# Fitting a helical minibinder to a Brassica terpene synthase domain

A largely helical surface that mixes hydrophobic side chains with charged ones poses a double problem. A binder must cover the nonpolar patches with side chains of suitable shape while giving nearby polar groups either a partner or access to water. Here that surface belongs to a terpene synthase metal-binding domain-containing protein from Brassica. All structures and outcomes described are computational predictions, and none comes from an experiment.

Target sequence: MQWGETFESWLCEAKWSKKGHIPSMEEYLRNGIISTAAHTIVLPISCLMESCFPQHKLKPGNYDNITTLLMTITRLLNDLQSYQKEREQGKINSVLLNMRSHCSFKIEDSIAYIEKIIESMRREFVEYVLMDELCDLPKPCKDIHMSVCKVFDMFFNKKNRYDSDTEMLQDIKKALYDPVNIRRLS

Starting binder: MISLRSVLISMAILLEIFKFFDSNSPIVPELKSELQEIAEEIEESDGSEEDNEKYFKKVRKIFRKLAKNL

Predicted structure:
Amino acid sequence: MQWGETFESWLCEAKWSKKGHIPSMEEYLRNGIISTAAHTIVLPISCLMESCFPQHKLKPGNYDNITTLLMTITRLLNDLQSYQKEREQGKINSVLLNMRSHCSFKIEDSIAYIEKIIESMRREFVEYVLMDELCDLPKPCKDIHMSVCKVFDMFFNKKNRYDSDTEMLQDIKKALYDPVNIRRLS
Amino acid sequence: MISLRSVLISMAILLEIFKFFDSNSPIVPELKSELQEIAEEIEESDGSEEDNEKYFKKVRKIFRKLAKNL
Repeated sequence: MQWGETFESWLCEAKWSKKGHIPSMEEYLRNGIISTAAHTIVLPISCLMESCFPQHKLKPGNYDNITTLLMTITRLLNDLQSYQKEREQGKINSVLLNMRSHCSFKIEDSIAYIEKIIESMRREFVEYVLMDELCDLPKPCKDIHMSVCKVFDMFFNKKNRYDSDTEMLQDIKKALYDPVNIRRLS
Repeated sequence: MISLRSVLISMAILLEIFKFFDSNSPIVPELKSELQEIAEEIEESDGSEEDNEKYFKKVRKIFRKLAKNL
């Protein structure tokens, strides 16, 4: 079940921090995309909206590439936002790991490197959404994946980042109290 | 430790997902009300990080209710 897997991933990250273990970038991402739990949101909802959704795709190891891309994008976006705080807490973060892997990298170089990876993955993700040859998920399932990706872009894109959690909270409250109209995304 | 920002992002995701169910689901108004209560608790909070785990668990429970009752 996705939740048991996610809990084990959280435990793994906690053990790394407690023991001072420094994972490779590949080891970090393999575990870290599961701990973000984006798949625990999009896959159950896709299953409810589409009665033909293949149940085997709910199992760890069987996720479609579009789901794995979403999990990776969301983890890397979160890492870009949180690396300063996580460094202070002694936690592992991809920005910091990337600096260790490239001895000439300053923090700005590592951030730029991670941003390029995210940009490349975002383009691939959109290709999976648009091209049935690459991804045969039903359109409602693809739409949910896209919607979740857009929320992460909205909150983590450096050009559109909220300045404070208070501003975020006020926007959330406004959406909760006002009638929601379908709006075109420009 | 779960950040407040992570809690707020999970709430925003719920709001986006509700758009797919609003027309025919009586459970969504109930879940929106629960989400409103969480938002009010956060606003009244003194910013304690211990409370963020409580808020996150409540949001995840809303996701589970949505998945089970639709």

The binder has 70 residues and three helices. Each trial alters the best design so far and is compared with it.

## Trial 1: E40Q/A67L

Binder Glu40, in helix 2, hydrogen-bonds to target Tyr177, while Ala67 in helix 3 only grazes target Leu48. With both replaced, the design ranks about the same, and the changes are dropped. Gln40 has no steady contact, and Leu67 rests against target Pro44 and Leu48. The lost bond and added packing may cancel, or neither may matter much.

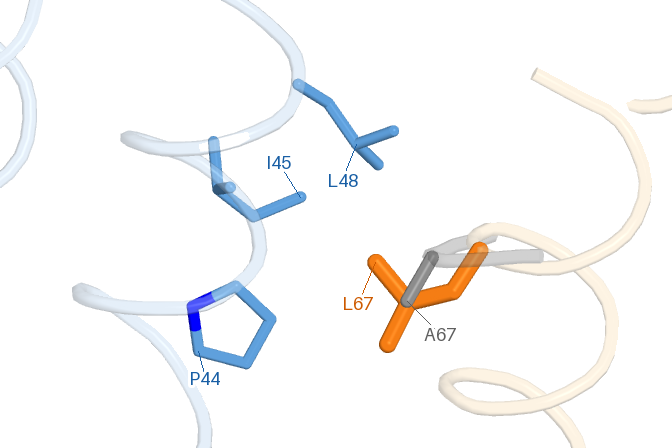
A67L beside target Pro44, Ile45 and Leu48, with the old side chain gray, the new one orange and target residues blue. In every panel, a dashed line is a polar contact in that particular model; the text follows the consensus of the predictions, so the two can differ.

## Trial 2: M11Y/F21M

Binder Met11, in helix 1, lies against target Ile172, and Phe21 in the following loop touches target Met49. The variant ranks lower and is discarded. It cannot be placed confidently on the target, so no contacts explain the result. A rigid tyrosine might fit poorly where flexible methionine sat, but either change could be responsible.

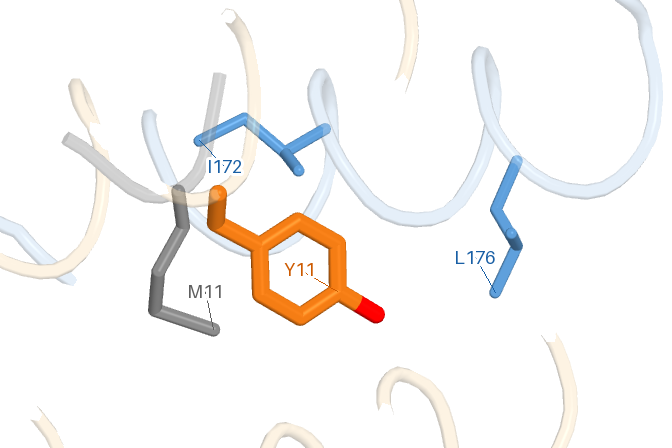
M11Y with target Ile172 and Leu176.

## Trial 3: L15V/A67G

Both changes shorten binder side chains: Leu15 in helix 1 contacts target Ile172 and Leu176, and Ala67 brushes target Leu48. The ranking holds level, so the starting design stays. Val15 reaches only Leu176, and Gly67 remains marginal. Binder Ala12 picks up Ile172, perhaps compensating, while Arg5 loses its packing against target Gln81 and Met168.

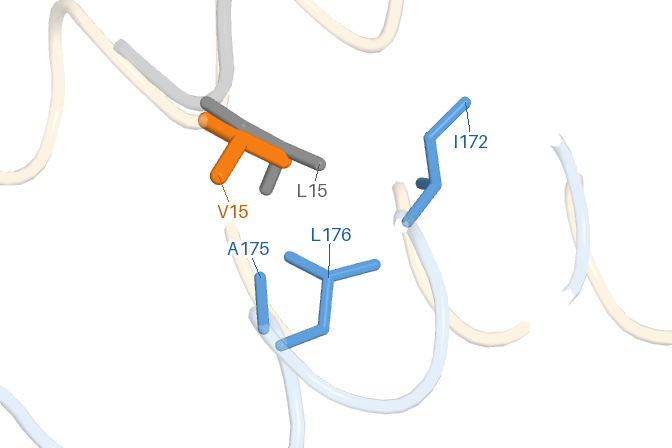
L15V with target Ile172, Ala175 and Leu176.

## Trial 4: M1D

Met1, at the binder's amino terminus, has no lasting contact with the target. Aspartate here leaves the rank essentially unchanged and is not kept. It does form a salt bridge with target Lys85 and a hydrogen bond with Gln89. Such pairs at a chain end probably gain little, since water already satisfies these groups.

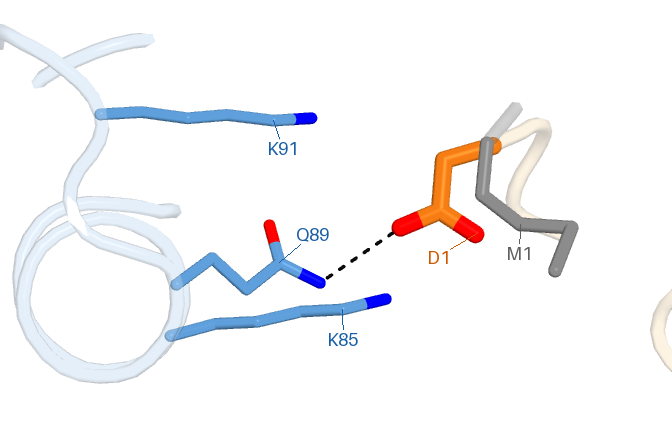
M1D with target Lys85, Gln89 and Lys91.

## Trial 5: Q36M/L70Q

Binder Gln36, in helix 2, leans on target Tyr177, and the terminal Leu70 on target Leu48. This pair ranks higher and becomes the best design so far. Met36 spreads across target Lys173, Leu176 and Tyr177, while Gln70 retains the Leu48 contact. Methionine plausibly suits a patch formed by a leucine, an aromatic ring and a lysine's hydrocarbon stem, although neither change is tested alone.

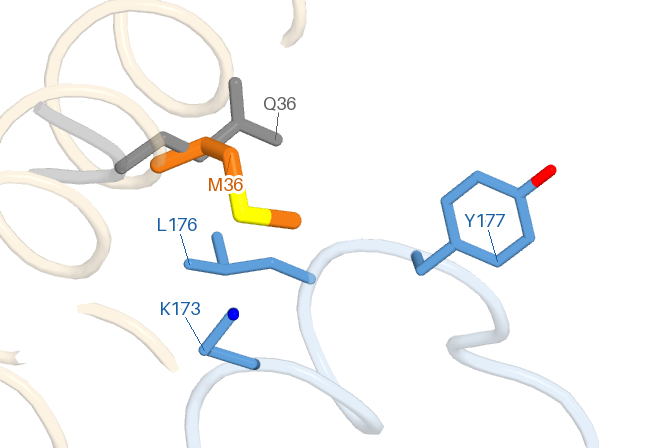
Q36M with target Lys173, Leu176 and Tyr177.

## Trial 6: R5N

In helix 1, binder Arg5 forms a salt bridge with target Asp165 and lies along Gln81, Phe156 and Met168. The asparagine variant ranks no higher or lower to speak of, and arginine stays. Asn5 hydrogen-bonds to Asp165, and binder Ile9 takes up packing against Met168. A neutral polar partner apparently can stand in for the charged one.

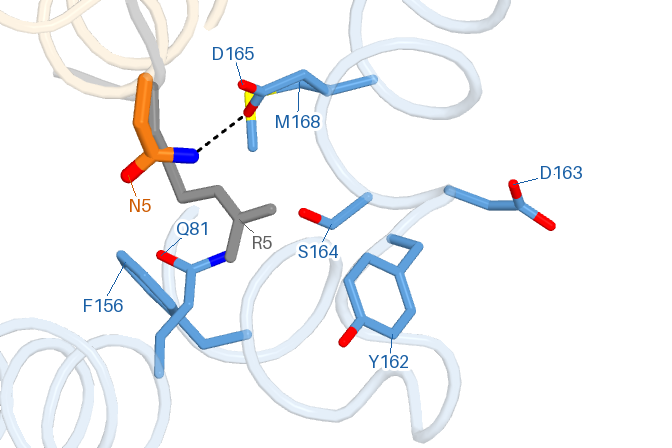
R5N amid target Gln81, Phe156, Asp165 and Met168.

## Trial 7: R5H/A39F

Binder Arg5, the partner of target Asp165, is replaced along with Ala39, which touches target Lys173 from helix 2. The result ranks lower and is set aside. His5 hydrogen-bonds to Asp165 and the backbone of target Phe155, and Phe39 contacts target Leu169, Ile172, Lys173, Leu176 and Tyr177. However, the binder shifts: its Met36 loses Lys173, and its Ile42 and Glu43 lose Leu169. The new ring may act as a wedge that displaces its neighbors, though histidine could also contribute.

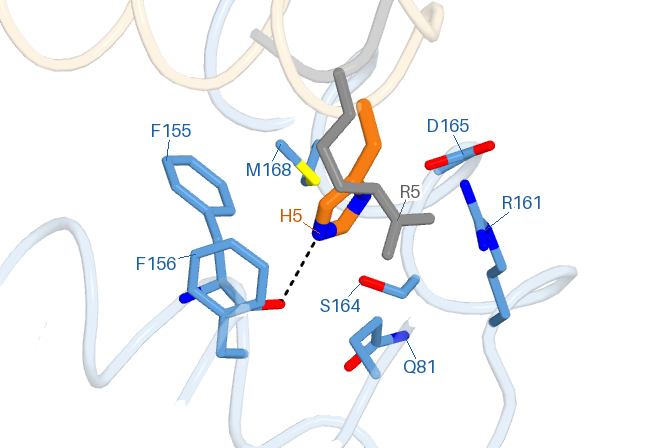
R5H amid target Gln81, Phe155, Phe156, Asp165 and Met168.

## Trial 8: A39Y/L66F

Aromatic residues replace binder Ala39, next to target Lys173, and Leu66, which meets target Leu48 from helix 3. The design ranks lower and is not retained. No reliable binding arrangement emerges. Crowding at position 39 would fit both this trial and the previous one, but Phe66 is also a possible cause.

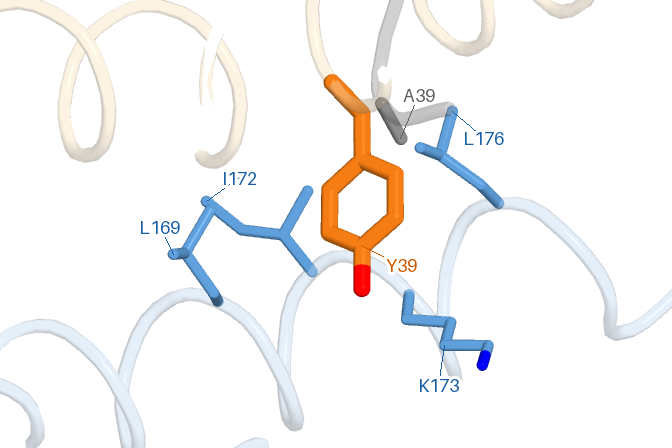
A39Y with target Leu169, Ile172, Lys173 and Leu176.

## Trial 9: F20L

Binder Phe20 sits at the end of helix 1, against target Asp143 and Ile144. With leucine, the design ranks far higher, and the change is carried forward. Leu20 touches the same residues, so the visible gains lie elsewhere: binder Ile9 and Ile13 now meet target Thr40, and Arg5 hydrogen-bonds to target Gln81. The smaller side chain probably lets the whole helix settle more closely.

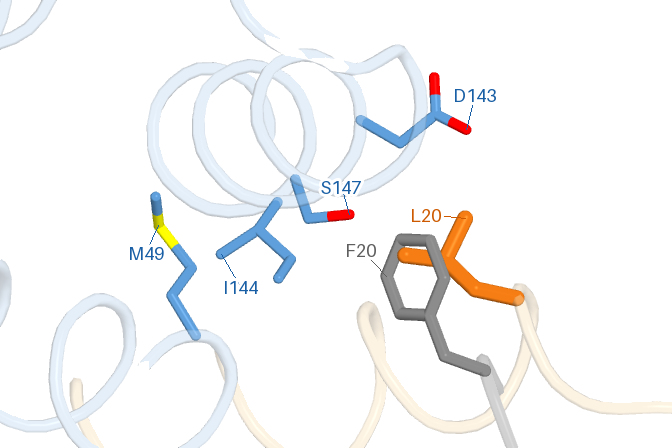
F20L with target Met49, Asp143, Ile144 and Ser147.

## Trial 10: K32R

Binder Lys32, in helix 2, rests on target Leu176. Arginine keeps the positive charge, yet the variant ranks lower and lysine remains. Arg32 still touches Leu176 and adds hydrogen bonds to the backbone of target Ala175 and Leu176, while binder Glu16 loses contact with target Lys150. These contacts do not clearly explain the decline.

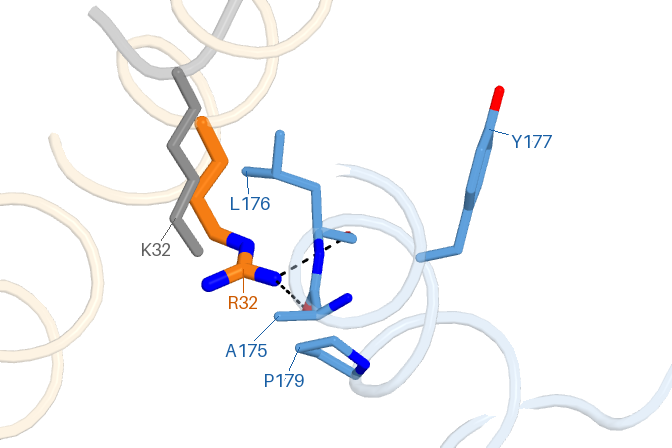
K32R with target Ala175, Leu176, Tyr177 and Pro179.

## Trial 11: L15M/A67V

Binder Leu15 covers target Ile172 and Leu176, and Ala67 now sits against target Leu48. Changing both yields a design that ranks far lower and is abandoned. Met15 extends to target Ala175, and Val67 keeps Leu48. Despite some new packing elsewhere, binder Ile2 loses target His39, Arg5 its bond to Gln81, and Ile9 its contact with Thr40. One or both changes seem to disturb the seating of helix 1.

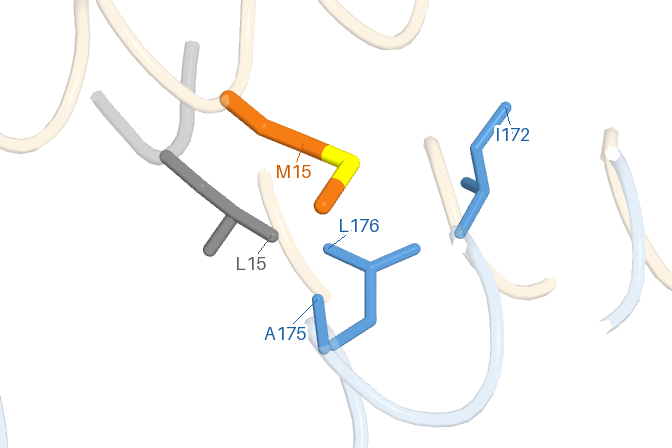
L15M with target Ile172, Ala175 and Leu176.

## Trial 12: L20Y/L66F

Binder Leu20 contacts target Asp143 and Ile144, and Leu66 contacts target Leu48. Their aromatic replacements rank far lower, so both leucines stay. Tyr20 touches Ile144 and hydrogen-bonds to target Ser147, while Phe66 makes no steady contact. Helix 1 trades partners, gaining target Ile41 and Ile45, while its Ile2, Ile9 and Ala12 lose target His39, Thr40 and Val151, respectively. This agrees with a ring being too bulky at position 20, although Phe66 may share the blame.

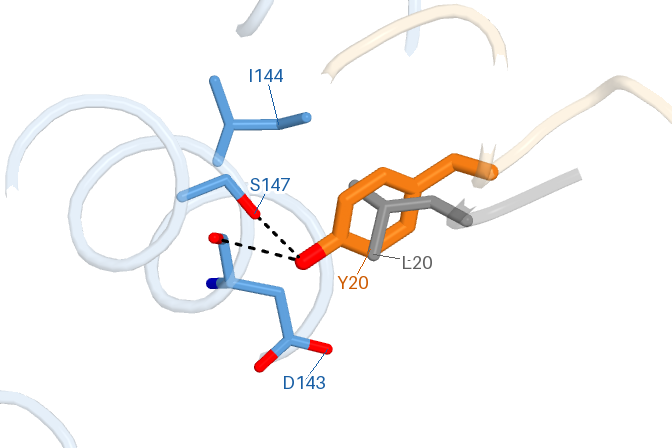
L20Y with target Asp143, Ile144 and Ser147.

## Trial 13: K32R/R60M

Binder Lys32 lies on target Leu176, and Arg60 in helix 3 lies on target Leu43. Together the changes rank higher, and both enter the best design so far. Arg32 bonds to the target backbone as before and also reaches Pro179. Met60 covers target Leu43, Pro44 and Cys47, a nonpolar patch likely to suit an uncharged chain. Because K32R alone ranks lower, the gain points to R60M, either by itself or in concert with Arg32.

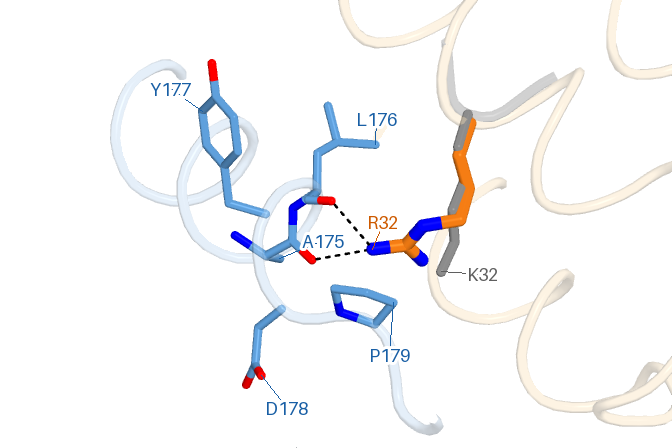
K32R with target Ala175, Leu176, Tyr177 and Pro179.

## Trial 14: L4F/R5A

Binder Leu4 touches target Asp165, while Arg5 pairs with that aspartate, hydrogen-bonds to target Gln81 and lies against Met168. The double change ranks lower and is rejected. Phe4 finds no additional partner, and Ala5 hardly reaches Asp165. Unlike asparagine, alanine cannot hydrogen-bond through its side chain, which may account for the loss, though the effect of Phe4 cannot be separated.

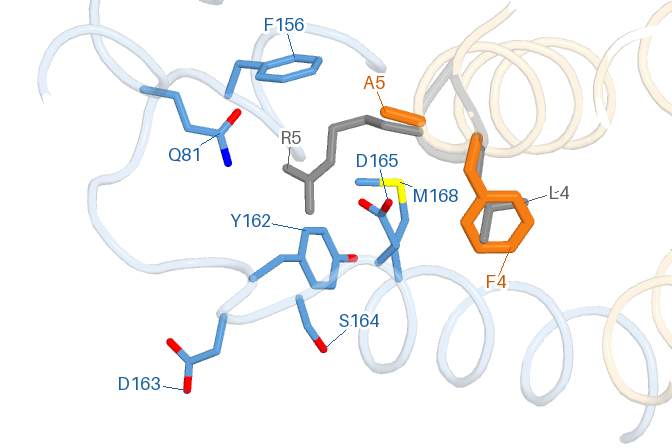
L4F/R5A with target Gln81, Phe156, Asp165 and Met168.

## Trial 15: A12N/M36S

Binder Ala12 nestles against target Val151 and Phe155, and Met36 spans target Lys173, Leu176 and Tyr177. With polar residues at both positions, the design ranks far lower and is not adopted. Asn12 touches target Ile172 in place of the earlier partners, and Ser36 only skims Leu176. Crowding an amide into a nonpolar spot and uncovering the methionine's patch are both likely costs.

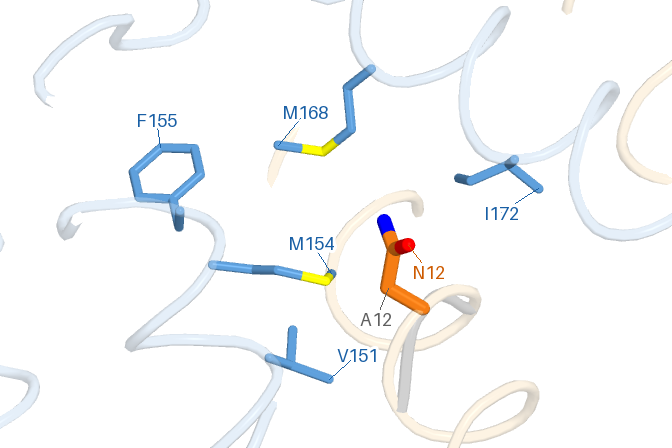
A12N with target Val151, Met154, Phe155, Met168 and Ile172.

## The resulting design

The best design overall comes from trial 13 and carries F20L/K32R/Q36M/R60M/L70Q. It ranks far higher than the start, and its interface is predicted with confidence.

Final binder: MISLRSVLISMAILLEIFKLFDSNSPIVPELRSELMEIAEEIEESDGSEEDNEKYFKKVMKIFRKLAKNQ

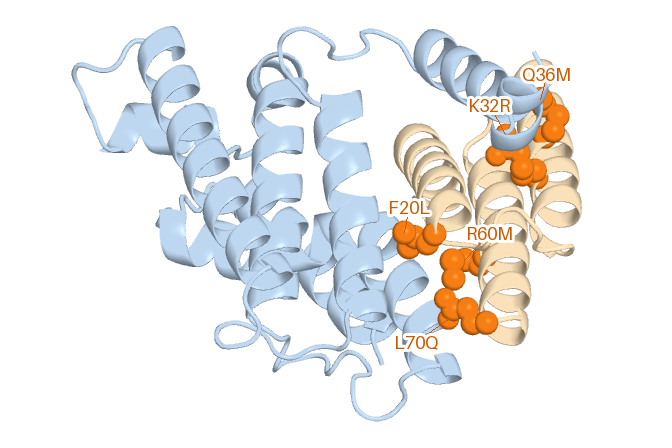
The final complex, with the target pale blue, the binder pale orange and side chains that differ from the start as orange spheres.

## What this target wants from a binder

The predictions favor a nonpolar face on binder helix 1. Leu8, Met11 and Leu15 gather around target Ile172, while Ile9, Ala12, Ile13 and Ile17 cover a stretch that includes target Thr40, Ile144, Val151, Phe152 and Phe155. The clearest single preference is leucine over phenylalanine at binder position 20.

On either side, the models favor methionine at binder position 36, over target Leu176 and Tyr177, and at position 60, over target Leu43, Pro44 and Cys47, though both arrive with a second change. Among polar contacts, binder position 5 appears to need a partner for target Asp165, with arginine or asparagine serving, and binder Glu43 pairs with target Lys173.

The predictions discourage aromatic rings at binder positions 20 and 39, and polar replacements for Ala12 and Met36. They also caution against rings at 11 and 66 and against L15M/A67V, although much of this evidence comes from paired changes. Extra hydrogen bonds at the edge bring no predicted gain by themselves, and the models seem to care more about side chains that let the helices sit closely on the target.